The target was the stress-response A/B barrel domain-containing protein from the fungus Trichoderma; the sequence shown may be a single domain of it.

Target sequence: MSITHLILVAFKPEAEAEAVRKVCSGVLALKDNCLTADTKTPYIKSITGGINSSPEGFTNGYTYAFVVEFNSTEDRDYYVKQDTAHRSLVDGALPYIQQLCIVDYTPGVF

The binder was an 80-residue minibinder built largely from helices.

Starting design: MKRIKIKKDGIELDLTEKEAEQLYDDMYFDFFFYDNPDNGNLTKAEQKIFKRYRKLLSKYTQQQRQQIYLRLAAALHELQ

Predicted complex (target, then binder):
């Protein structure tokens, strides 16, 4: 069953625009950089993301969102636990993040 | 020997650089699974990693743990 991995990010106000752009580019690049341990092939189904442009006042301060799609829970678990490209991105990004919210769901399961 | 201090928002930590690195690594792994009982089953190796800091973290809320994690990341980044 596929997994949708949703990430809402609020960057620190003092984070430079270049640093924010580099983090965002790095997240999108995980599509190509995250590889299986054995065959060294990409396993992420898709990544999208962008600036939160919601006008409704319900953003809770989150300014960016990313959506990562996985083909299985096993791929999602490998991504969060073991993938070194993901860990390297996280290590470089967290210093610029003020607030983070992550939600994972199986599409269509309520 | 630089110490990493987090004393804000009800958090009180004063760590050596080595302690901060270990806690950051432990929280990276634990942070994704701590509030999910279905993913709360840790291997024996993972359980060993958490012994050192489990009591320390147990007194903080999930929001405080997130802030600890983010502040450790920022502090360790500055040491590089």

The labels of stronger or weaker binding used here came from scoring the interfaces of predicted structures, so poses and outcomes alike were computed, not measured.

In its modelled pose, the starting design laid two helices against the target. From helix 1, Tyr24 hydrogen-bonded to the target's Asp91 and packed on Asp91 and Leu94, while Asp25 formed a salt bridge with Arg87. Tyr28 hydrogen-bonded to His86 and to the backbone of Val80, and packed on Arg87 and Val90. Phe29, and Phe33 in the loop beyond, packed on Lys81.

From helix 3, Tyr69, Leu70 and Ala73 covered the target's Leu94, with Leu70 also reaching Ile97. Ala74 and His77 lay on Pro95. The side chains of Gln66 and Gln67 hydrogen-bonded to the backbone of Leu100 and Gln98, respectively. This design was the first baseline. Each variant below was compared with the baseline of its moment.

### Variant 1: positions 66 and 77

The substitutions were glutamine 66 to phenylalanine and histidine 77 to isoleucine, both on helix 3. Together they were predicted to be damaging, and the baseline stayed. Gln66 had hydrogen-bonded to the backbone of the target's Leu100 and packed on that residue; His77 had packed on Pro95. The variant's pose was too uncertain to show new contacts. A likely factor is that phenylalanine cannot make glutamine's side-chain hydrogen bond.

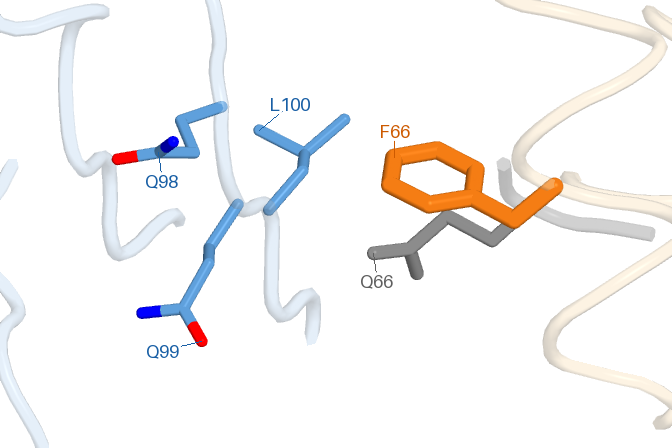
Glutamine 66 to phenylalanine near the target's Gln98, Gln99 and Leu100, with the old side chain in gray, the new one in orange and the target's residues in blue. In every panel, a dashed line is a polar contact in that particular model; a bond that most other predictions lack is treated as absent in the text.

### Variant 2: positions 28 and 29

Here tyrosine 28 became lysine and phenylalanine 29 became methionine, neighbors on helix 1. The pair was computed to be unfavorable, so neither was carried forward. Tyr28 had joined hydrogen bonds to the target's His86 and Val80 backbone with packing on Arg87 and Val90, while Phe29 had covered Lys81. No trustworthy pose emerged for the variant. One plausible reason is charge: a lysine at 28 would bring a positive group towards the positive Arg87.

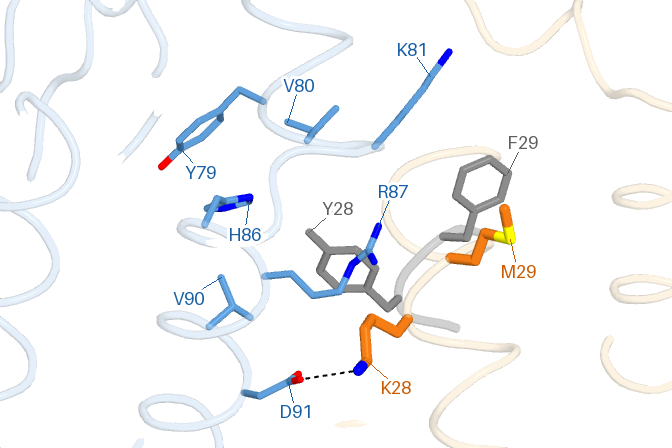
Tyrosine 28 to lysine and phenylalanine 29 to methionine, near target residues including Val80, Lys81, His86 and Arg87.

### Variant 3: positions 46 and 66

Glutamic acid 46, on helix 2, was changed to aspartic acid, and glutamine 66 again to phenylalanine. The variant was expected to be a weaker binder than the baseline, which remained in place. Glu46 had only grazed the target's Lys81, whereas Gln66 had held the Leu100 backbone. The new arrangement could not be placed reliably. Losing the polar amide at 66 may again have mattered, although the two substitutions were not separated.

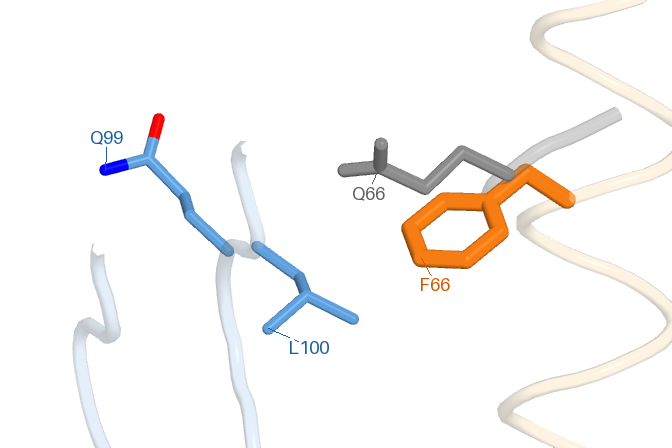
Glutamine 66 to phenylalanine beside the target's Gln99 and Leu100.

### Variant 4: positions 24 and 67

This variant combined tyrosine 24 to aspartic acid on helix 1 with glutamine 67 to asparagine on helix 3. It was predicted to destabilize the complex, and the baseline was kept. Tyr24 had bonded to and packed on the target's Asp91, and had also packed on Leu94; Gln67 had hydrogen-bonded to the backbone of Gln98. The model offered no dependable replacement contacts. An aspartic acid at 24 would probably be repelled by Asp91, since both are negative.

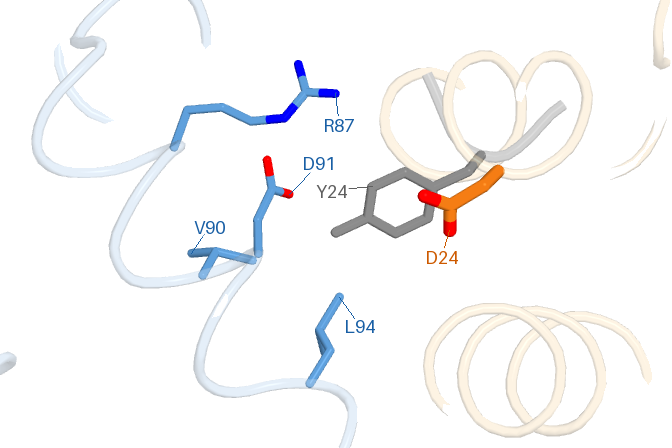
Tyrosine 24 to aspartic acid, with the target's Arg87, Val90, Asp91 and Leu94.

### Variant 5: positions 28 and 29

Tyrosine 28 was replaced by tryptophan and phenylalanine 29 by proline. The pair was predicted to be tolerated, with essentially no change in computed affinity; the baseline stayed as it was. Tyr28's hydrogen bonds to the target disappeared, but Trp28 packed on Lys81, Gln82 and Arg87. Pro29 made only a glancing approach to Val80. Elsewhere, Phe33 lost its packing on Lys81 and Gln66 its hydrogen bond to the Leu100 backbone. The broad aromatic surface of tryptophan may have offset some of these losses.

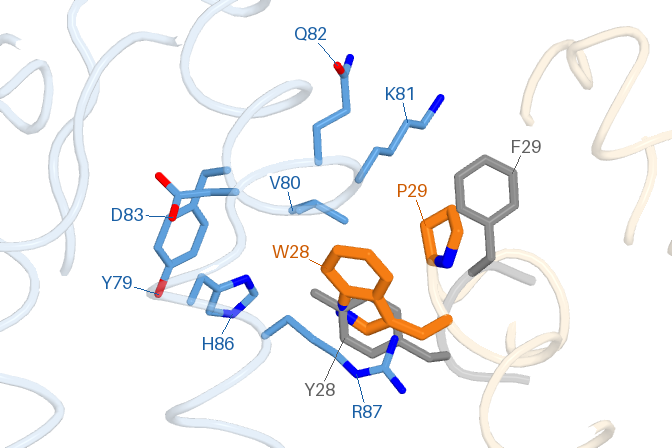
Tyrosine 28 to tryptophan and phenylalanine 29 to proline, among target residues including Val80, Lys81, Gln82 and Arg87.

### Variant 6: positions 28 and 67

The next pair was tyrosine 28 to methionine and glutamine 67 to asparagine. Predicted affinity fell, and the baseline did not move. At stake were Tyr28's contacts with the target's Val80, His86, Arg87 and Val90, and Gln67's hydrogen bond to the Gln98 backbone. What replaced them was unclear, because the pose was not reliable. Methionine is greasy but neither aromatic nor able to supply tyrosine's hydroxyl, which may help explain the drop.

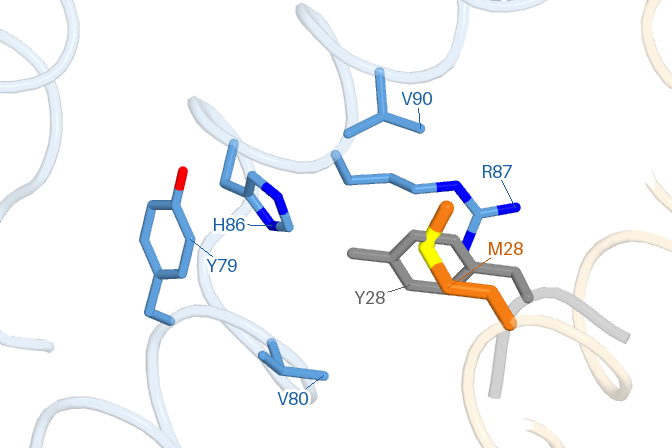
Tyrosine 28 to methionine, near the target's Val80, His86, Arg87 and Val90.

### Variant 7: positions 32 and 74

Phenylalanine 32, on helix 1, became leucine, and alanine 74, on helix 3, became serine. The result was computed to be neutral, and the baseline was retained. Phe32 had made only marginal contact with the target's Val80 and Ile102, and Leu32 made none that lasted. Ser74 exchanged Ala74's packing on Pro95 for a hydrogen bond to Lys12, while Phe29 lost its packing on Lys81. Serine's added hydroxyl makes such a polar exchange possible, and gains and losses may have roughly balanced.

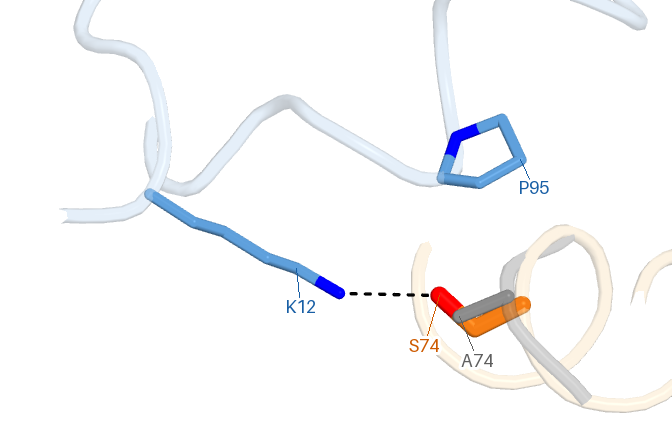
Alanine 74 to serine, between the target's Lys12 and Pro95.

### Variant 8: positions 28 and 73

Two substitutions changed side-chain size in opposite directions: tyrosine 28 to glycine and alanine 73 to phenylalanine. The variant was predicted to be damaging, leaving the baseline unchanged. Tyr28 had been a rich contact point around the target's His86 and Arg87, and Ala73 had packed on Leu94. No confident placement was found afterwards. Glycine has no side chain with which to replace tyrosine's contacts, a probable contributor, though the bulk added at 73 could also have hurt.

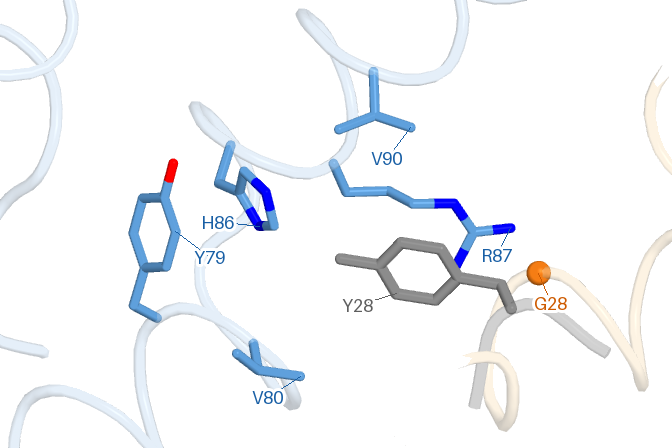
Tyrosine 28 to glycine, near the target's Val80, His86, Arg87 and Val90.

### Variant 9: positions 32 and 74

Phenylalanine 32 was changed to methionine, again alongside alanine 74 to serine. Computed binding was level with the baseline, which was kept. Met32 still brushed the target's Val80 but no longer Ile102. Ser74 once more hydrogen-bonded to Lys12 in place of packing on Pro95, and Phe29 again came away from Lys81. Since Phe32 had contributed so little contact in this pose, its replacement by another nonpolar side chain plausibly cost little.

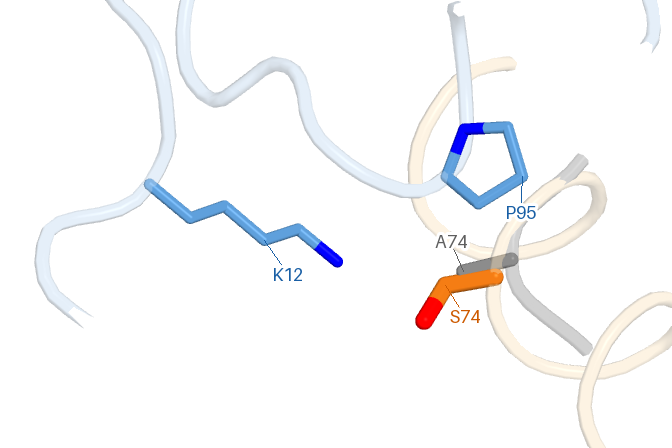
Alanine 74 to serine, with the target's Lys12 and Pro95.

### Variant 10: positions 24, 69 and 70

Three contact residues changed together: tyrosine 24 to phenylalanine, tyrosine 69 to aspartic acid and leucine 70 to phenylalanine. The variant was expected to be a weaker binder, and the baseline held. All three original side chains had packed on the target's Leu94; Tyr24 had also bonded to Asp91, and Leu70 had reached Ile97. The new pose could not be trusted. Placing a charged aspartic acid by nonpolar Leu94 is one likely problem, but the three effects cannot be separated.

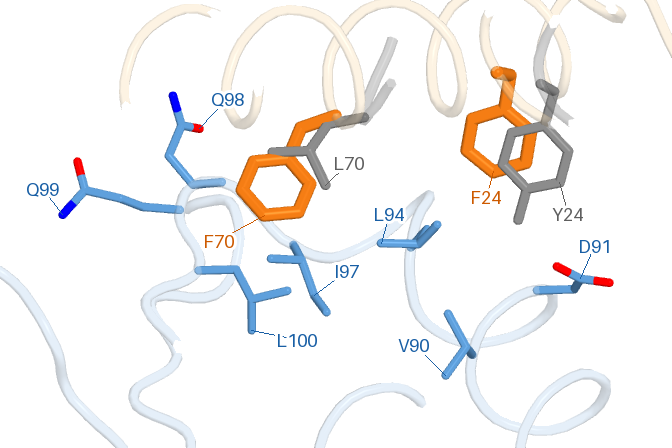
Leucine 70 to phenylalanine and tyrosine 24 to phenylalanine, near target residues including Asp91, Leu94 and Ile97.

### Variant 11: positions 32 and 54

Phenylalanine 32 to methionine was paired with arginine 54 to serine on helix 2. These were predicted to be tolerated, with no meaningful shift, so the baseline continued. Phe32 had barely met the target and Arg54 had no steady contact with it. The variant's own pose was uncertain, so its contacts do not explain the result; the slight starting contacts are at least consistent with a small effect.

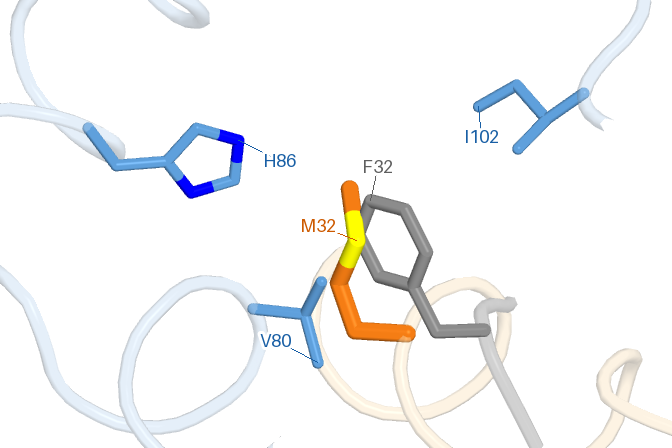
Phenylalanine 32 to methionine, near the target's Val80, His86 and Ile102.

### Variant 12: positions 60 and 74

Tyrosine 60, in a loop, became leucine, and alanine 74 became serine. The pair was predicted to be advantageous, and both substitutions entered the new baseline. Neither Tyr60 nor Leu60 steadily touched the target. Ser74 gained the hydrogen bond to Lys12 and gave up packing on Pro95, while Phe33 lost its contact with Lys81. The same serine had accompanied neutral outcomes in variants 7 and 9, so the contacts do not settle where the improvement came from.

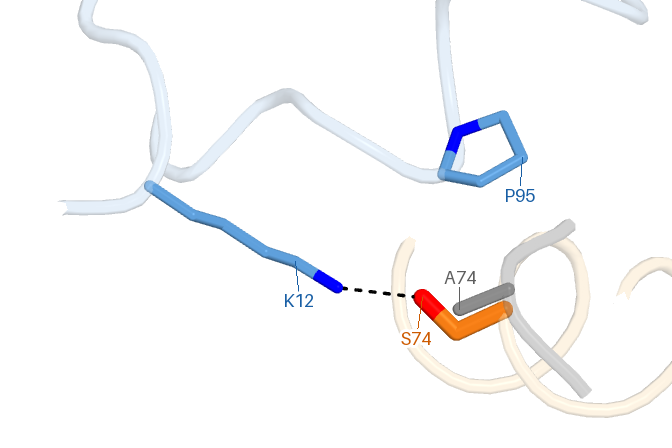
Alanine 74 to serine, beside the target's Lys12 and Pro95.

### Variant 13: positions 12 and 29

Glutamic acid 12, on a strand, was replaced by lysine, and phenylalanine 29 by glycine. Predicted affinity rose, and this variant became the baseline. Position 12 had no steady target contact before or after. Gly29 lost the packing that Phe29 had made on the target's Lys81. The gain therefore came despite a lost contact, and the interface does not reveal its cause. It does suggest that Phe29 was dispensable in this setting.

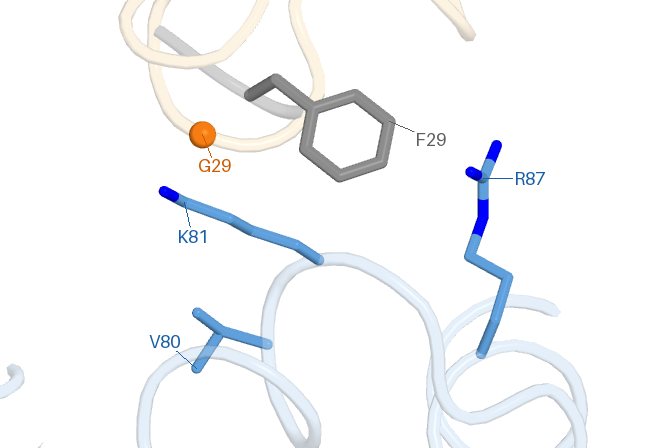
Phenylalanine 29 to glycine, near the target's Val80, Lys81 and Arg87.

### Variant 14: positions 25, 33 and 63

Aspartic acid 25 became tyrosine, phenylalanine 33 became methionine, and glutamine 63 became tyrosine. The combination was predicted to be severely damaging, and the baseline stayed. Asp25 had formed a salt bridge with the target's Arg87; Phe33 had no steady contact in this baseline, and Gln63 only skimmed Gln99. The variant lacked a reliable pose. Tyrosine carries no negative charge to pair with Arg87, a likely part of the large loss.

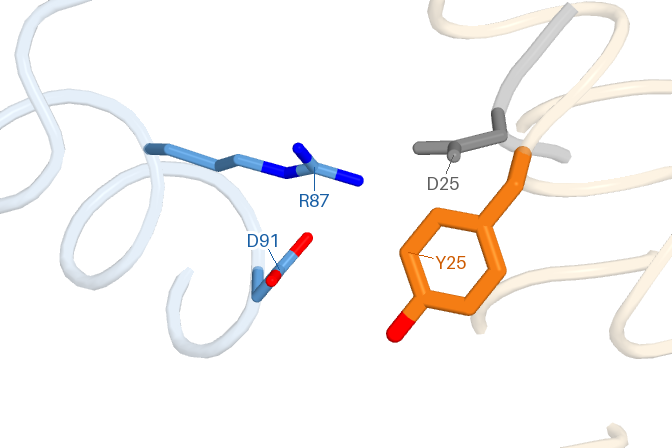
Aspartic acid 25 to tyrosine, near the target's Arg87 and Asp91.

### Variant 15: positions 28 and 63

Tyrosine 28 was changed to glutamine and glutamine 63 to leucine. This was computed to be strongly unfavorable, and neither substitution was kept. Tyr28 had still hydrogen-bonded to the target's His86 and Val80 backbone and packed on Arg87, while Gln63 had lightly met Gln99. No dependable pose showed what followed. Glutamine is polar but lacks an aromatic ring, which may have weakened the packing at 28.

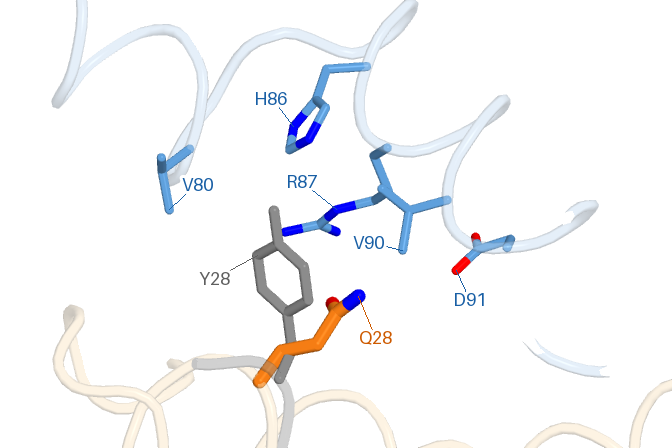
Tyrosine 28 to glutamine, near target residues including Val80, His86 and Arg87.

### Variant 16: positions 25, 70 and 73

The set was aspartic acid 25 to glutamic acid, leucine 70 to tyrosine and alanine 73 to aspartic acid. Predicted affinity dropped sharply, and the baseline remained. Asp25 had paired with the target's Arg87, Leu70 had packed on Leu94 and Ile97, and Ala73 had packed on Leu94. The new contacts were unresolved. Glutamic acid preserved the charge at 25, so charge alone did not rescue the set; a charged residue at 73, facing nonpolar Leu94, was probably unfavorable.

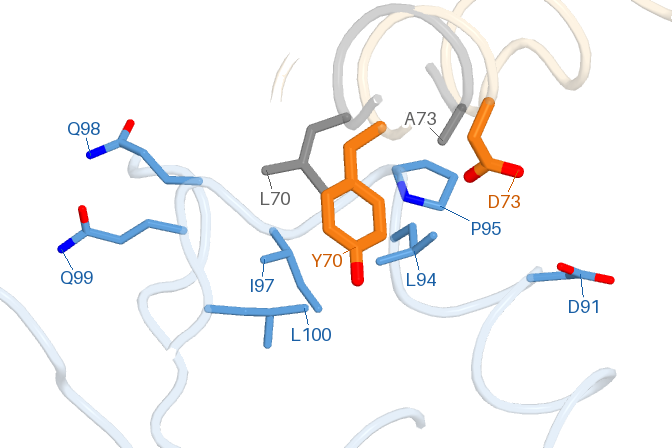
Leucine 70 to tyrosine and alanine 73 to aspartic acid, laid onto the earlier design's pose near target residues including Leu94, Pro95 and Ile97.

### Variant 17: positions 4, 64 and 65

Isoleucine 4, on a strand, became valine; on helix 3, glutamine 64 became glutamic acid and arginine 65 became glutamine. The trio was predicted to stabilize the complex, and all three substitutions joined the baseline. None of these positions steadily touched the target. Elsewhere, Phe32 gained packing on Val90, Leu94 and Leu100, while Tyr28 lost its hydrogen bonds to His86 and the Val80 backbone, and Gln66 lost its bond to the Leu100 backbone. More nonpolar burial around Phe32 may have helped, but the link to the substitutions is unclear.

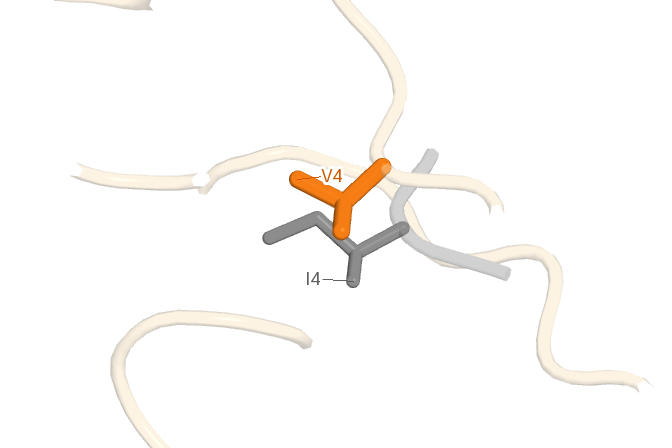
Isoleucine 4 to valine, with no target residue close enough to be drawn.

### Variant 18: positions 21 and 44

Glutamic acid 21 on helix 1 became glutamine, and lysine 44 on helix 2 became proline. The pair was computed to be favorable and was carried into the baseline. Neither position had a steady target contact before or after. The one recorded gain was Leu70 packing on the target's Leu94, a nonpolar match that may have contributed. How these distant substitutions produced it is not evident.

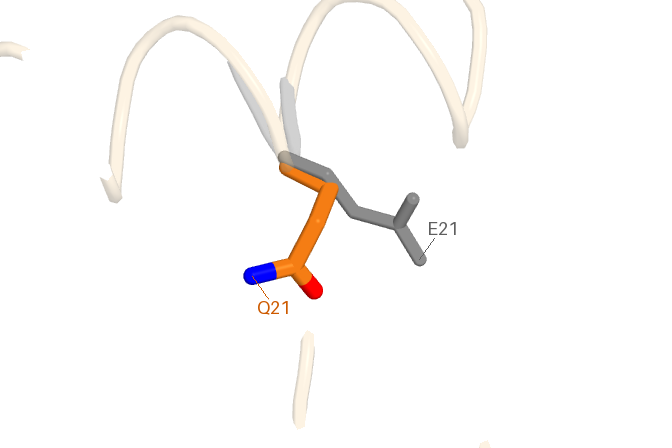
Glutamic acid 21 to glutamine, with no target residue close enough to be drawn.

### Variant 19: positions 26, 39 and 48

Aspartic acid 26 was changed to leucine, asparagine 39 to glutamic acid and lysine 48 to arginine. The variant was expected to be a much weaker binder, and the baseline stood. None of the three touched the target steadily in either form. Tyr28 and Gln66 regained their hydrogen bonds, but Phe32 lost its packing on Val90, Leu94 and Leu100. That nonpolar loss may have mattered, yet the contacts do not fully explain so large a fall.

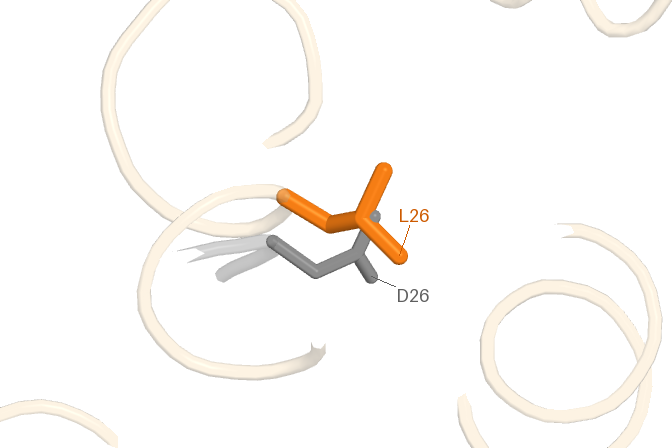
Aspartic acid 26 to leucine, with no target residue close enough to be drawn.

### The final design

The baseline after variant 18 was the overall best, and was predicted to bind far more strongly than the starting design.

Final design: MKRVKIKKDGIKLDLTEKEAQQLYDDMYGDFFFYDNPDNGNLTPAEQKIFKRYRKLLSKLTQQEQQQIYLRLASALHELQ

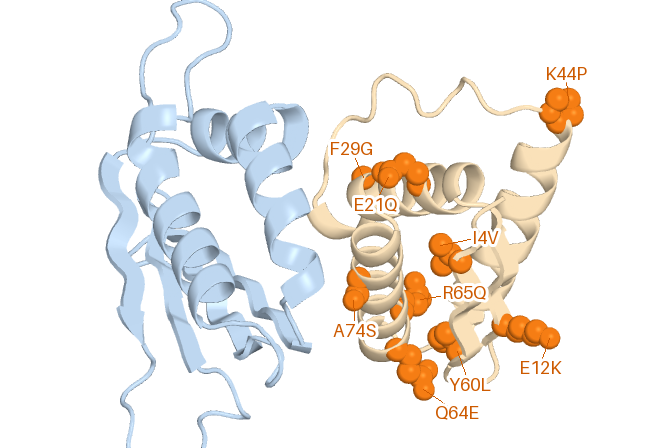
The whole final complex, with the target in pale blue, the binder in pale orange and the side chains that differ from the start as orange spheres.

### What this target wanted from a binder

The predictions favored an aromatic residue at binder position 28, against the target's Arg87 and Val90. Tyrosine was kept and tryptophan tolerated, while variants with lysine, methionine, glycine or glutamine did worse, always alongside another substitution. Tyr28's hydrogen bonds seemed less essential, since the final design lacked them. At 24, tyrosine suited Asp91 and Leu94, and at 25, aspartic acid suited Arg87; variants altering either one fell, though never in isolation.

On helix 3, the predictions favored keeping Tyr69, Leu70 and small Ala73 around the target's Leu94, with Leu70 also on Ile97. Acidic residues at 69 or 73, and larger aromatic ones at 70 or 73, appeared only in losing combinations. Gln67 was best left to hold the Gln98 backbone. Phenylalanine at 66 also fared poorly, although the final design no longer used Gln66's hydrogen bond. Serine at 74 was acceptable, bonding to Lys12, but was not proven beneficial by itself.

Phe32 deserved a nonpolar side chain. Leucine and methionine were neutral early on, but phenylalanine later packed on Val90, Leu94, Leu100 and Ile102, so those early results may not carry over. In the loop, Phe33 and Tyr34 packed around Lys81, and Asp35 formed a salt bridge with it. Phe29, by contrast, could be given up.

Finally, residues away from the interface were not automatically safe to change: such substitutions accompanied both gains and a large loss. The predictions favored protecting the aromatic, acidic and nonpolar contacts first, then testing distant changes separately.